# Reading a nanobody interface on the CBM6 domain of xylanase Z

The target is the CBM6 domain of endo-1,4-beta-xylanase Z from Acetivibrio thermocellus.

Target sequence: TRIEAEDYDGINSSSIEIIGVPPEGGRGIGYITSGDYLVYKSIDFGNGATSFKAKVANANTSNIELRLNGPNGTLIGTLSVKSTGDWNTYEEQTCSISKVTGINDLYLVFKGPVNIDWFTFG

Starting nanobody, numbered sequentially rather than by an antibody scheme: EVQLVESGGGVVQPGGSLRLSCAASGFEFSYRMLYWYRQAAGIERELIATINIIGITSYVDSVKGRFTISRDNSENTMYLQMNSLRAEDTGLYYCARRSGSIPQFLYWGQGTLVTVSS

Predicted structure:
């Protein structure tokens, strides 16, 4: 199920804003700097999720670490965010993750700038 | 259209206080980080205080302990409480927000003048 990035339950950042997502009016998270993280509590991974997909924009590259139950919790995967050409061109990008079952708190721990619209597990 | 309107400037003696307001419209105020800048004669605009979307603040050293930035999202208004004013605080005070995802572009207000006269 799609999770909107702006629907976080917790935030650790001095710079993040909720931004508009072109070409049409969705909302996302921007102005992310390295070390920022967002918290999504009580995510149900069901019988097992093995992939992570996010709709992202990035003029450069960065990494998003996926961690459970703490900003230094179990690392289940890392999305190596590829350039999309600019901060307003959004693309879906995917990584594999360690199989995750049941209910966990998800921490998206950013290791560089990225704009993110939504994400999902598969 | 995005609008930012500063008010509350005036003439005050050294050691005095002023409270500036920035009334915002044309955007979702609660989604945005907000800034106060000032400009003294012959100097480029200087960032002096910031407040992020969850209320975390920062200040340049020259105003720490004297100035307090705050926001009231229900009124779409940001404030700057200025205490212990000094002659060097004289200048035009602006509120600002960033222009979406490109941080070097700012929307600015018209400014409100603060004069600290001895």
């Amino acid at each position: 199920t799609r999770i909107e990035a702006e629907d976080y339950d917790g935030i650790n950042s001095s710079s993040i804003e909720i931004i508009g997502v072109p070409p049409e009016g969705g909302r996302g998270i921007g102005y992310i700097t390295s070390g920022d993280y967002l918290v999504y509590k009580s995510i149900d991974f069901g019988n097992g999720a093995t992939s992570f997909k996010a709709k992202v924009a990035n003029a450069n590259t960065s990494n998003i670490e996926l961690r459970l139950n703490g900003p230094n919790g179990t690392l289940i995967g890392t999305l190596s965010v590829k350039s999309t050409g600019d901060w307003n061109t959004y693309e879906e990008q995917t990584c594999s993750i360690s199989k995750v079952t049941g209910i966990n708190d998800l921490y998206l721990v950013f290791k560089g700038p990225v704009n993110i619209d939504w994400f999902t597990f598969g | 259209e995005v609008q930012l309107v500063e008010s509350g400037g005036g003439v005050v003696q050294p050691g005095g206080s002023l409270r500036l307001s920035c009334a915002a419209s044309g955007f979702e105020f609660s989604y945005r980080m907000l800034y106060w800048y000032r400009q003294a004669a012959g100097i480029e605009r200087e960032l002096i205080a910031t407040i992020n979307i969850i209320g975390i603040t920062s200040y340049v050293d020259s105003v720490k302990g004297r100035f307090t930035i705050s926001r009231d999202n229900s009124e779409n208004t940001m404030y700057l409480q200025m205490n212990s004013l000094r002659a060097e605080d004289t200048g035009l005070y602006y509120c600002a927000r960033r222009s979406g995802s490109i941080p070097q572009f700012l929307y600015w207000g018209q400014g409100t003048l603060v004069t600290v006269s001895s």

All structures and binding effects here are inferred by computation, not observed in experiments.

## CDR1 and CDR3

Does Tyr31Arg with Arg32Ser weaken or strengthen binding?

Prediction: Weakens, greatly. In the parent sequence, the best design so far, the binder's Tyr31 in CDR1 rests against target Ile18 and Arg27 and shares a backbone hydrogen bond with Ile18. Its neighbour Arg32 forms a salt bridge with target Glu17. The mutant has no reliable pose, and the two mutations' effects cannot be separated here.

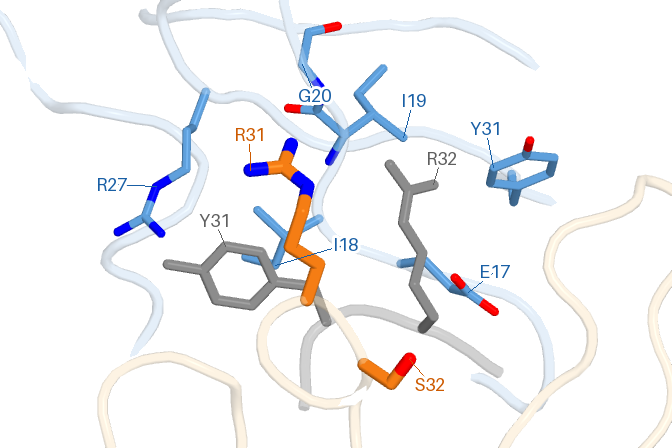
Tyr31Arg and Arg32Ser near target Glu17, Ile18 and Arg27, with old side chains gray, new ones orange and target residues blue. Each close-up shows one of several predicted models, with close polar atoms joined by dashes; only those that persist from model to model count as bonds in the text.

For Ser101Thr, which way does binding move?

Prediction: Sharply downward. Ser101 in CDR3 hydrogen-bonds through its backbone to the target's own Tyr31. With threonine, no convincing complex forms, perhaps because branching next to the backbone disturbs the loop.

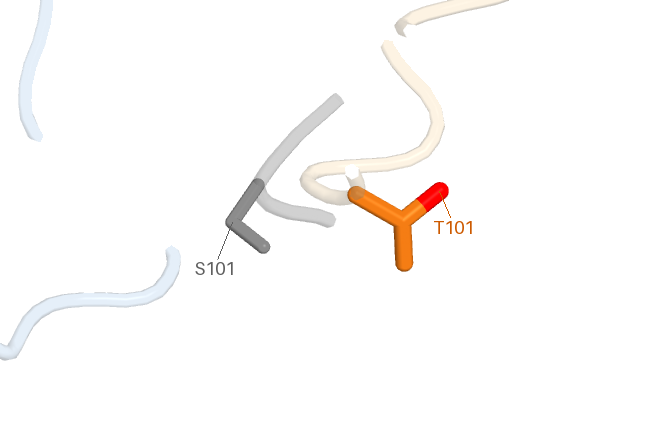
Ser101Thr, with the old binder overlaid on the new pose and no target residue near enough to draw.

Up, down or flat: how do Ser101Asn and Ile102Gln affect binding?

Prediction: Up. Asn101 trades that backbone bond for a hydrogen bond to target Asn88. Gln102 lies against target Trp87, whereas isoleucine had no steady partner, and the binder's Met33 gains a backbone bond to target Glu17. Either mutation could be responsible, and both carry forward.

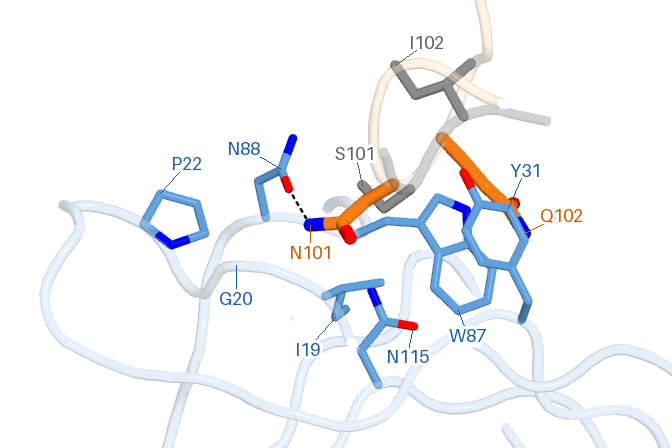
Ser101Asn and Ile102Gln near target Tyr31, Trp87 and Asn88.

## Around target Glu17 and its neighbouring isoleucines

How is binding affected by Arg32Lys, Ile53His and Ile54Val?

Prediction: Very negatively. In the parent, CDR2's Ile53 touches target Ile11, Ile16 and Glu17, while Ile54 also covers Ile11. The mutant cannot be placed with confidence. Lysine keeps Arg32's charge, but altered salt-bridge geometry or poorer hydrophobic packing could each matter.

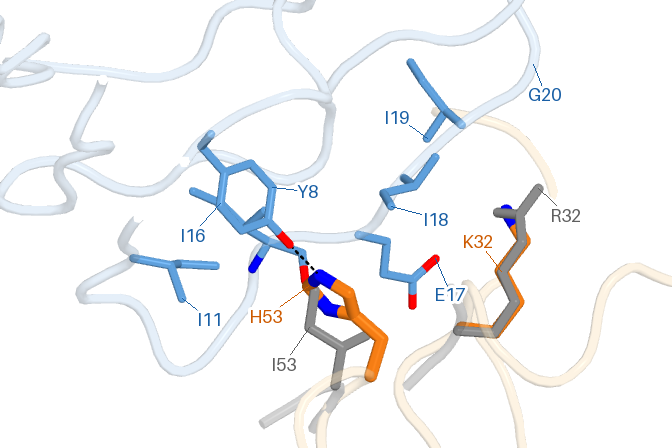
Ile53His and Arg32Lys near target Ile11, Ile16 and Glu17.

What do Ile53Val and Gln102Gly do to affinity?

Prediction: They lower it a lot. Val53 still reaches target Glu17 but loses Ile11 and Ile16. Gly102 gives up target Trp87 for a backbone bond to target Tyr31. Other contacts shift too, but the gains apparently cannot replace the lost packing.

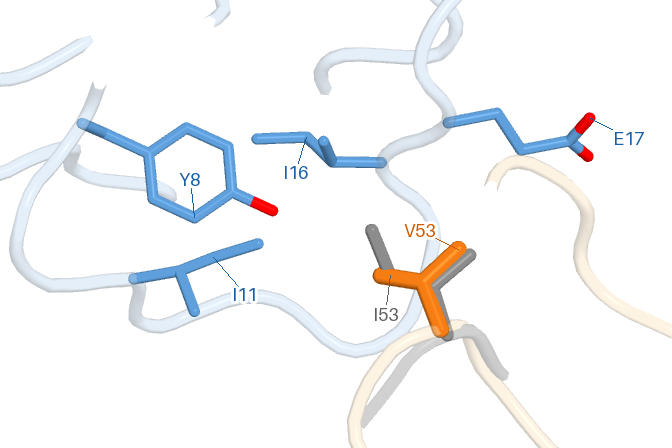
Ile53Val near target Ile11, Ile16 and Glu17.

Does Met33Lys weaken or strengthen binding?

Prediction: Weakens, severely. Met33 in CDR1 lies against target Glu17 and bonds to it through the backbone. Lysine offers a complementary charge, yet yields no dependable pose. Burying that charge near the binder's Arg32 and Arg98 may be costly.

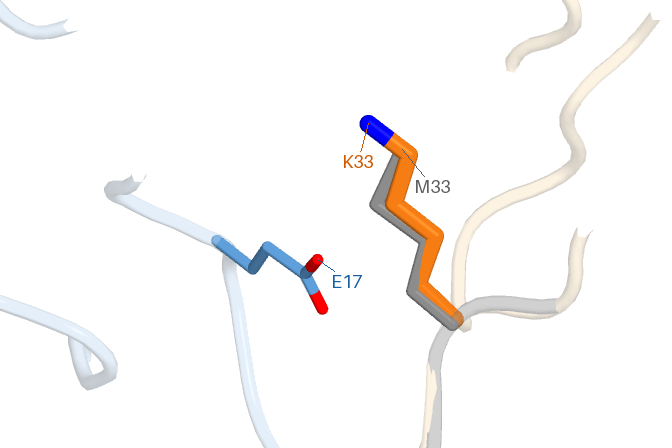
Met33Lys near target Glu17, with the old binder overlaid on the new pose.

For Tyr31Trp, Arg32Tyr and Asn52Gln together, which way does binding move?

Prediction: Far downward. The mutations remove Arg32's charge, enlarge the ring facing target Ile18, and lengthen CDR2's Asn52, which touches target Ser14 and bonds to the Ser13 backbone. No trustworthy pose remains to show which matters most.

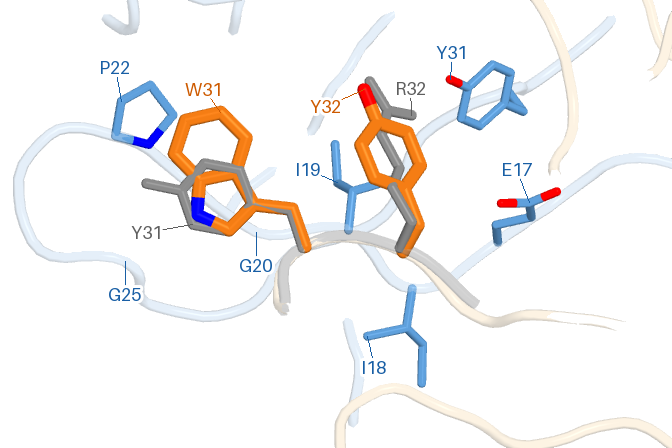
Tyr31Trp and Arg32Tyr near target Glu17, Ile18 and Ile19, with the old binder overlaid on the new pose.

Up, down or flat: how does Arg98Ser affect binding?

Prediction: Down, steeply. Arg98 in CDR3 forms a salt bridge with target Glu17, bonds to the Ser15 backbone and leans on target Tyr31. Serine has neither the charge nor the reach, which probably explains why the mutant finds no settled pose.

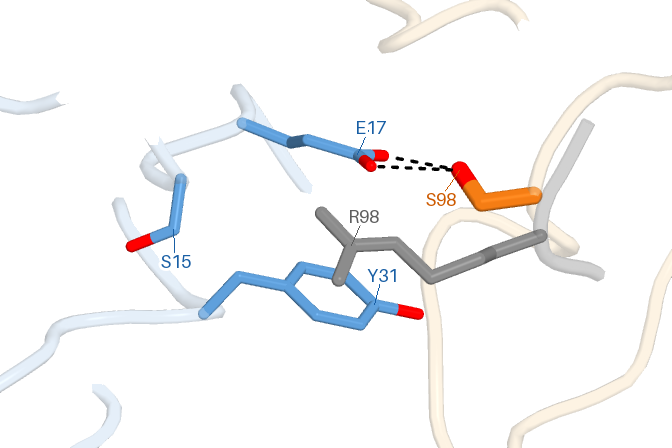
Arg98Ser near target Ser15, Glu17 and Tyr31.

## Target Arg27, Ser14 and Tyr31

How is binding affected by Tyr31Arg alone?

Prediction: Negatively. Arg31 keeps the backbone bond and packing with target Ile18, but puts a positive charge beside target Arg27, where the ring used to sit. Repulsion is a plausible cause, even though the binder's Glu28 gains a salt bridge to Arg27.

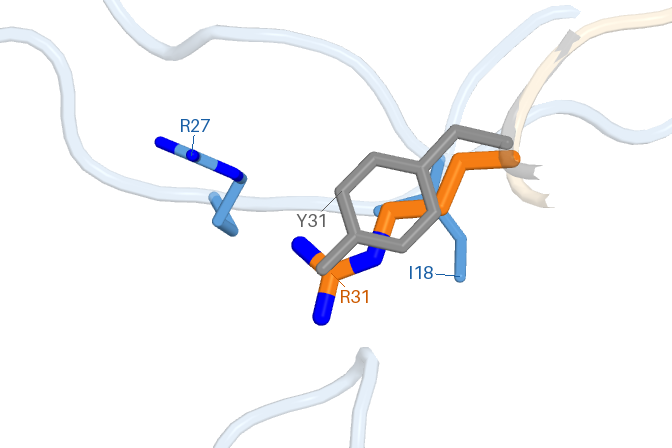
Tyr31Arg near target Ile18 and Arg27.

What do Tyr31Thr, Asn52Ser and Gln104Val do to affinity?

Prediction: They raise it. Thr31 holds on to target Ile18 but leaves Arg27, which pairs with binder Glu28. Ser52 loses the bond to target Ser13 yet stays against Ser14, now joined by binder Ile56. In CDR3, Val104 meets target Tyr31, where glutamine made no lasting contact, and in CDR1 Arg32 gains a bond to the target's Ile18 backbone. All three mutations enter the parent sequence.

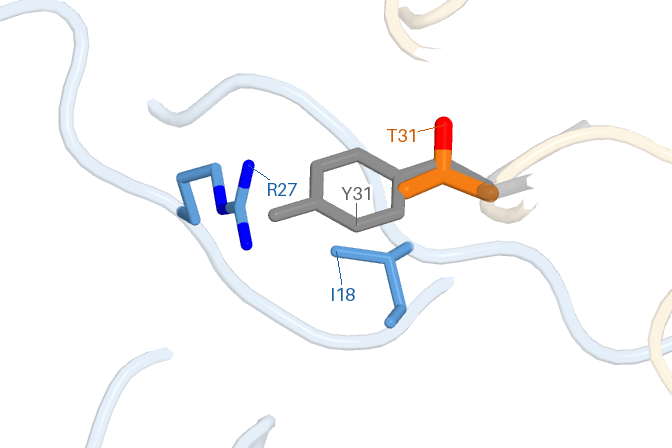
Tyr31Thr near target Ile18 and Arg27.

Does Met33Lys weaken or strengthen binding in this new parent?

Prediction: Weakens, again severely. Methionine here sits against target Ser15 and Glu17, and lysine leaves no credible complex. The site seems to prefer the uncharged side chain.

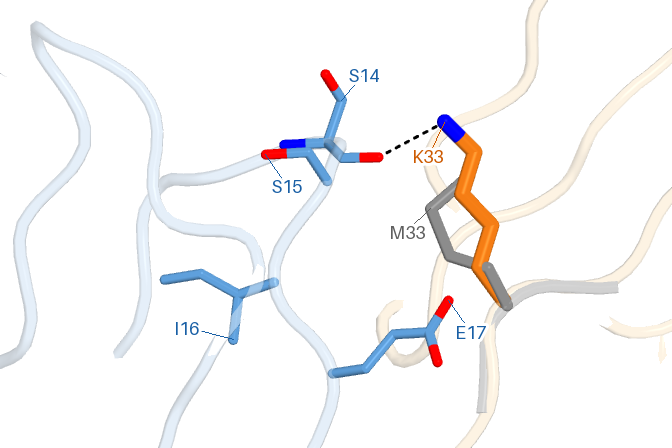
Met33Lys near target Ser14, Ser15, Ile16 and Glu17.

For Thr31Tyr, which way does binding move?

Prediction: Slightly upward. The restored tyrosine keeps the target Ile18 contacts and adds packing and a hydrogen bond with Arg27, while binder Glu28 loses its salt bridge. Tyrosine stays. This suggests the triple mutant's gain came from position 52, position 104 or both.

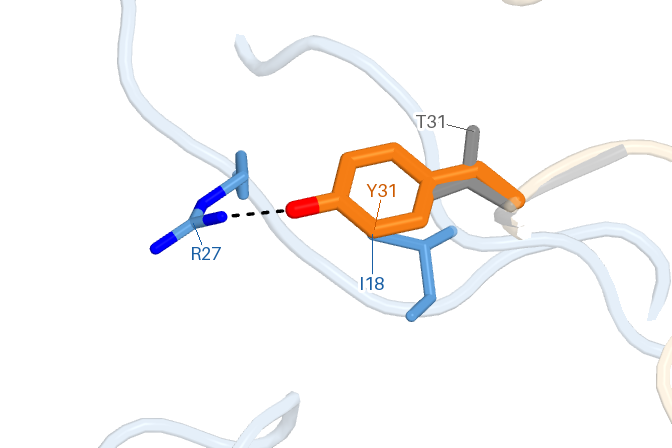
Thr31Tyr near target Ile18 and Arg27.

Up, down or flat: how does Val104Asp affect binding?

Prediction: Up. Aspartate preserves valine's contact with target Tyr31 and adds a hydrogen bond, plausibly because a carboxylate is a good partner for a tyrosine hydroxyl. The binder's backbone bond to that tyrosine moves from Ser99 to Gly100. Asp104 is kept.

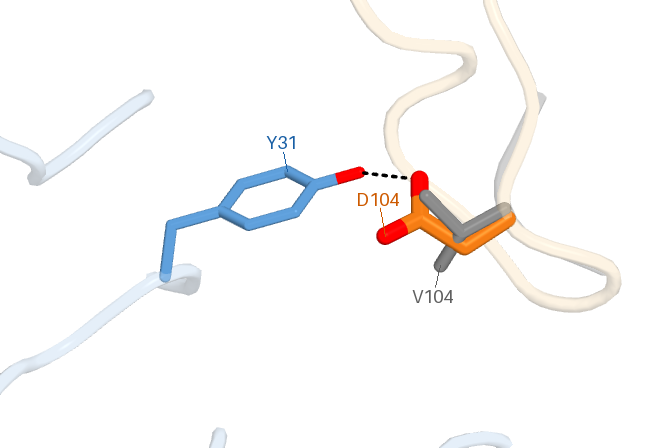
Val104Asp beside target Tyr31.

How is binding affected by Ile56Tyr?

Prediction: Negatively. Either residue touches target Ser14, but with tyrosine both Ile53 and Ile54 lose target Ile11. The larger ring may displace CDR2, and new contacts from Asn101 to target Gly20 and Pro22 do not appear to compensate.

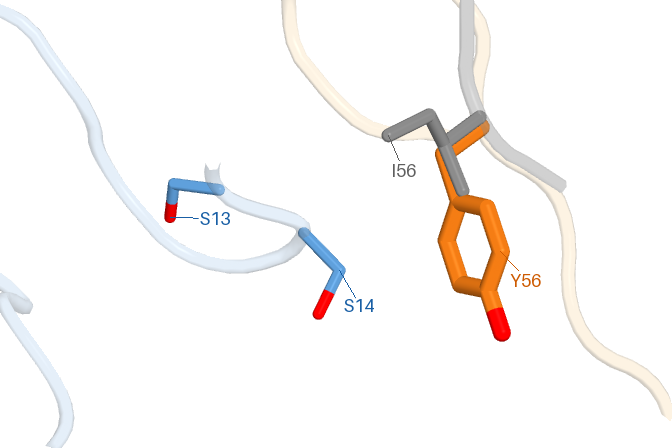
Ile56Tyr near target Ser13 and Ser14.

## Across the CDR1 and CDR3 face

What do Tyr31Val, Met33Thr and Gly100Ile do to affinity?

Prediction: They lower it drastically. The parent residues contact target Ile18 and Arg27, Glu17, and Tyr31, respectively. The mutant has no reliable pose. Shorter CDR1 side chains or crowding at the former glycine could each contribute.

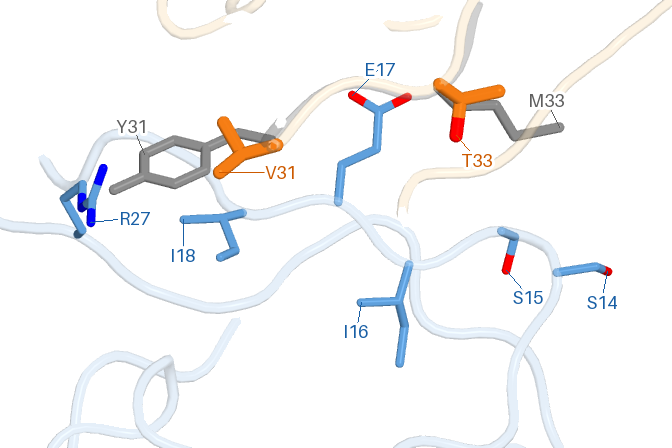
Tyr31Val and Met33Thr near target Glu17, Ile18 and Arg27.

Does Asn101Gln weaken or strengthen binding?

Prediction: Neither; it is about steady. In this parent, Asn101 only grazes target Gly20, Pro22, Tyr31 and Asn88, and glutamine just brushes Gly20 and Tyr31. Little seems to be at stake, and asparagine remains.

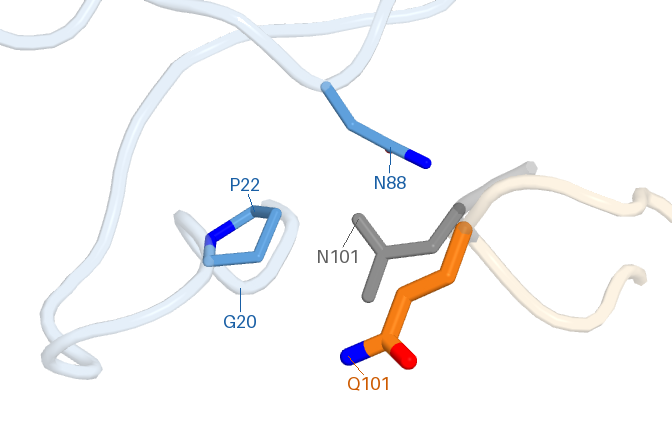
Asn101Gln near target Gly20, Pro22 and Asn88.

For Tyr31Asp, Met33Lys and Leu106Phe, which way does binding move?

Prediction: Downward. Asp31 keeps target Ile18 and forms a salt bridge with Arg27. Lys33 stays against target Glu17 and bonds to the Ser14 backbone, while CDR3 position 106 has no steady contact before or after. However, Arg98 loses its bonds to target Ser15 and Glu17, and Gln102 its packing against target Asn88. Lysine may compete with Arg98, though this mutant does not isolate the cause.

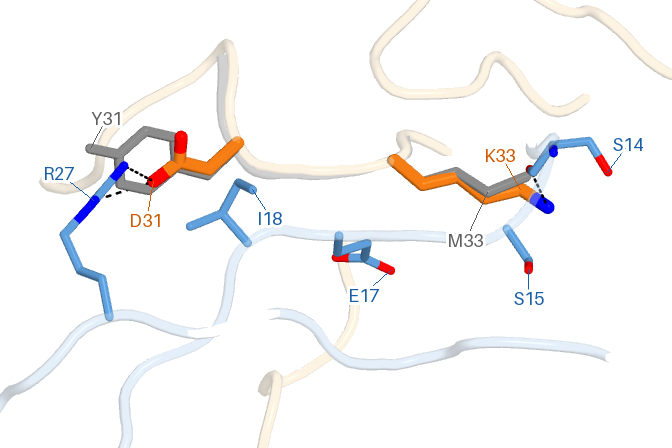
Tyr31Asp and Met33Lys near target Ser14, Glu17, Ile18 and Arg27.

## The whole interface

The best design carries Asn52Ser, Ser101Asn, Ile102Gln and Gln104Asp. Its interface is confidently modelled, and it is predicted to bind far better than the start.

Final sequence: EVQLVESGGGVVQPGGSLRLSCAASGFEFSYRMLYWYRQAAGIERELIATISIIGITSYVDSVKGRFTISRDNSENTMYLQMNSLRAEDTGLYYCARRSGNQPDFLYWGQGTLVTVSS

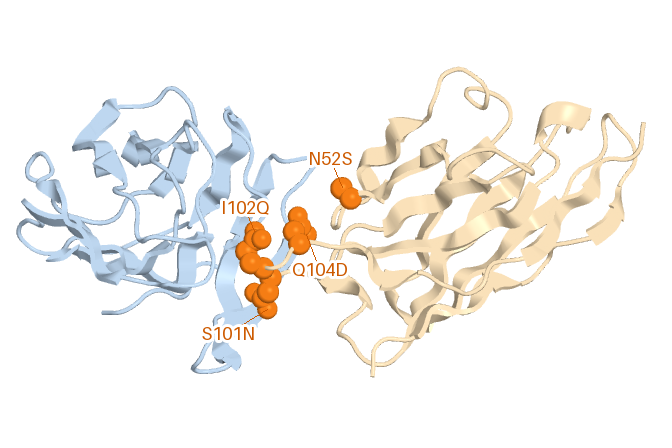
The final complex, with the target pale blue, the binder pale orange and side chains that differ from the start as orange spheres.

The predictions favor surrounding target Glu17 with the binder's Arg32, Arg98 and uncharged Met33. Single mutations support the last two, while Arg32 changes only alongside other residues. At binder position 31, tyrosine is slightly preferred to threonine against target Ile18 and Arg27.

In CDR2, they favor isoleucines at 53 and 54 over the target's Ile11 and Ile16 patch, with Ser52 and Ile56 beside Ser14, though only position 56 is tested alone. In CDR3, they favor aspartate at 104 for target Tyr31 and an amide side chain at 101. Gln102, introduced as part of a pair, reaches target Trp87 and Asn88.

The models argue against arginine at 31, lysine at 33, a bulky ring at 56, serine at 98 and threonine at 101. A nearby opposite charge is not enough reason to add a charged residue, especially where the binder already supplies a partner for it.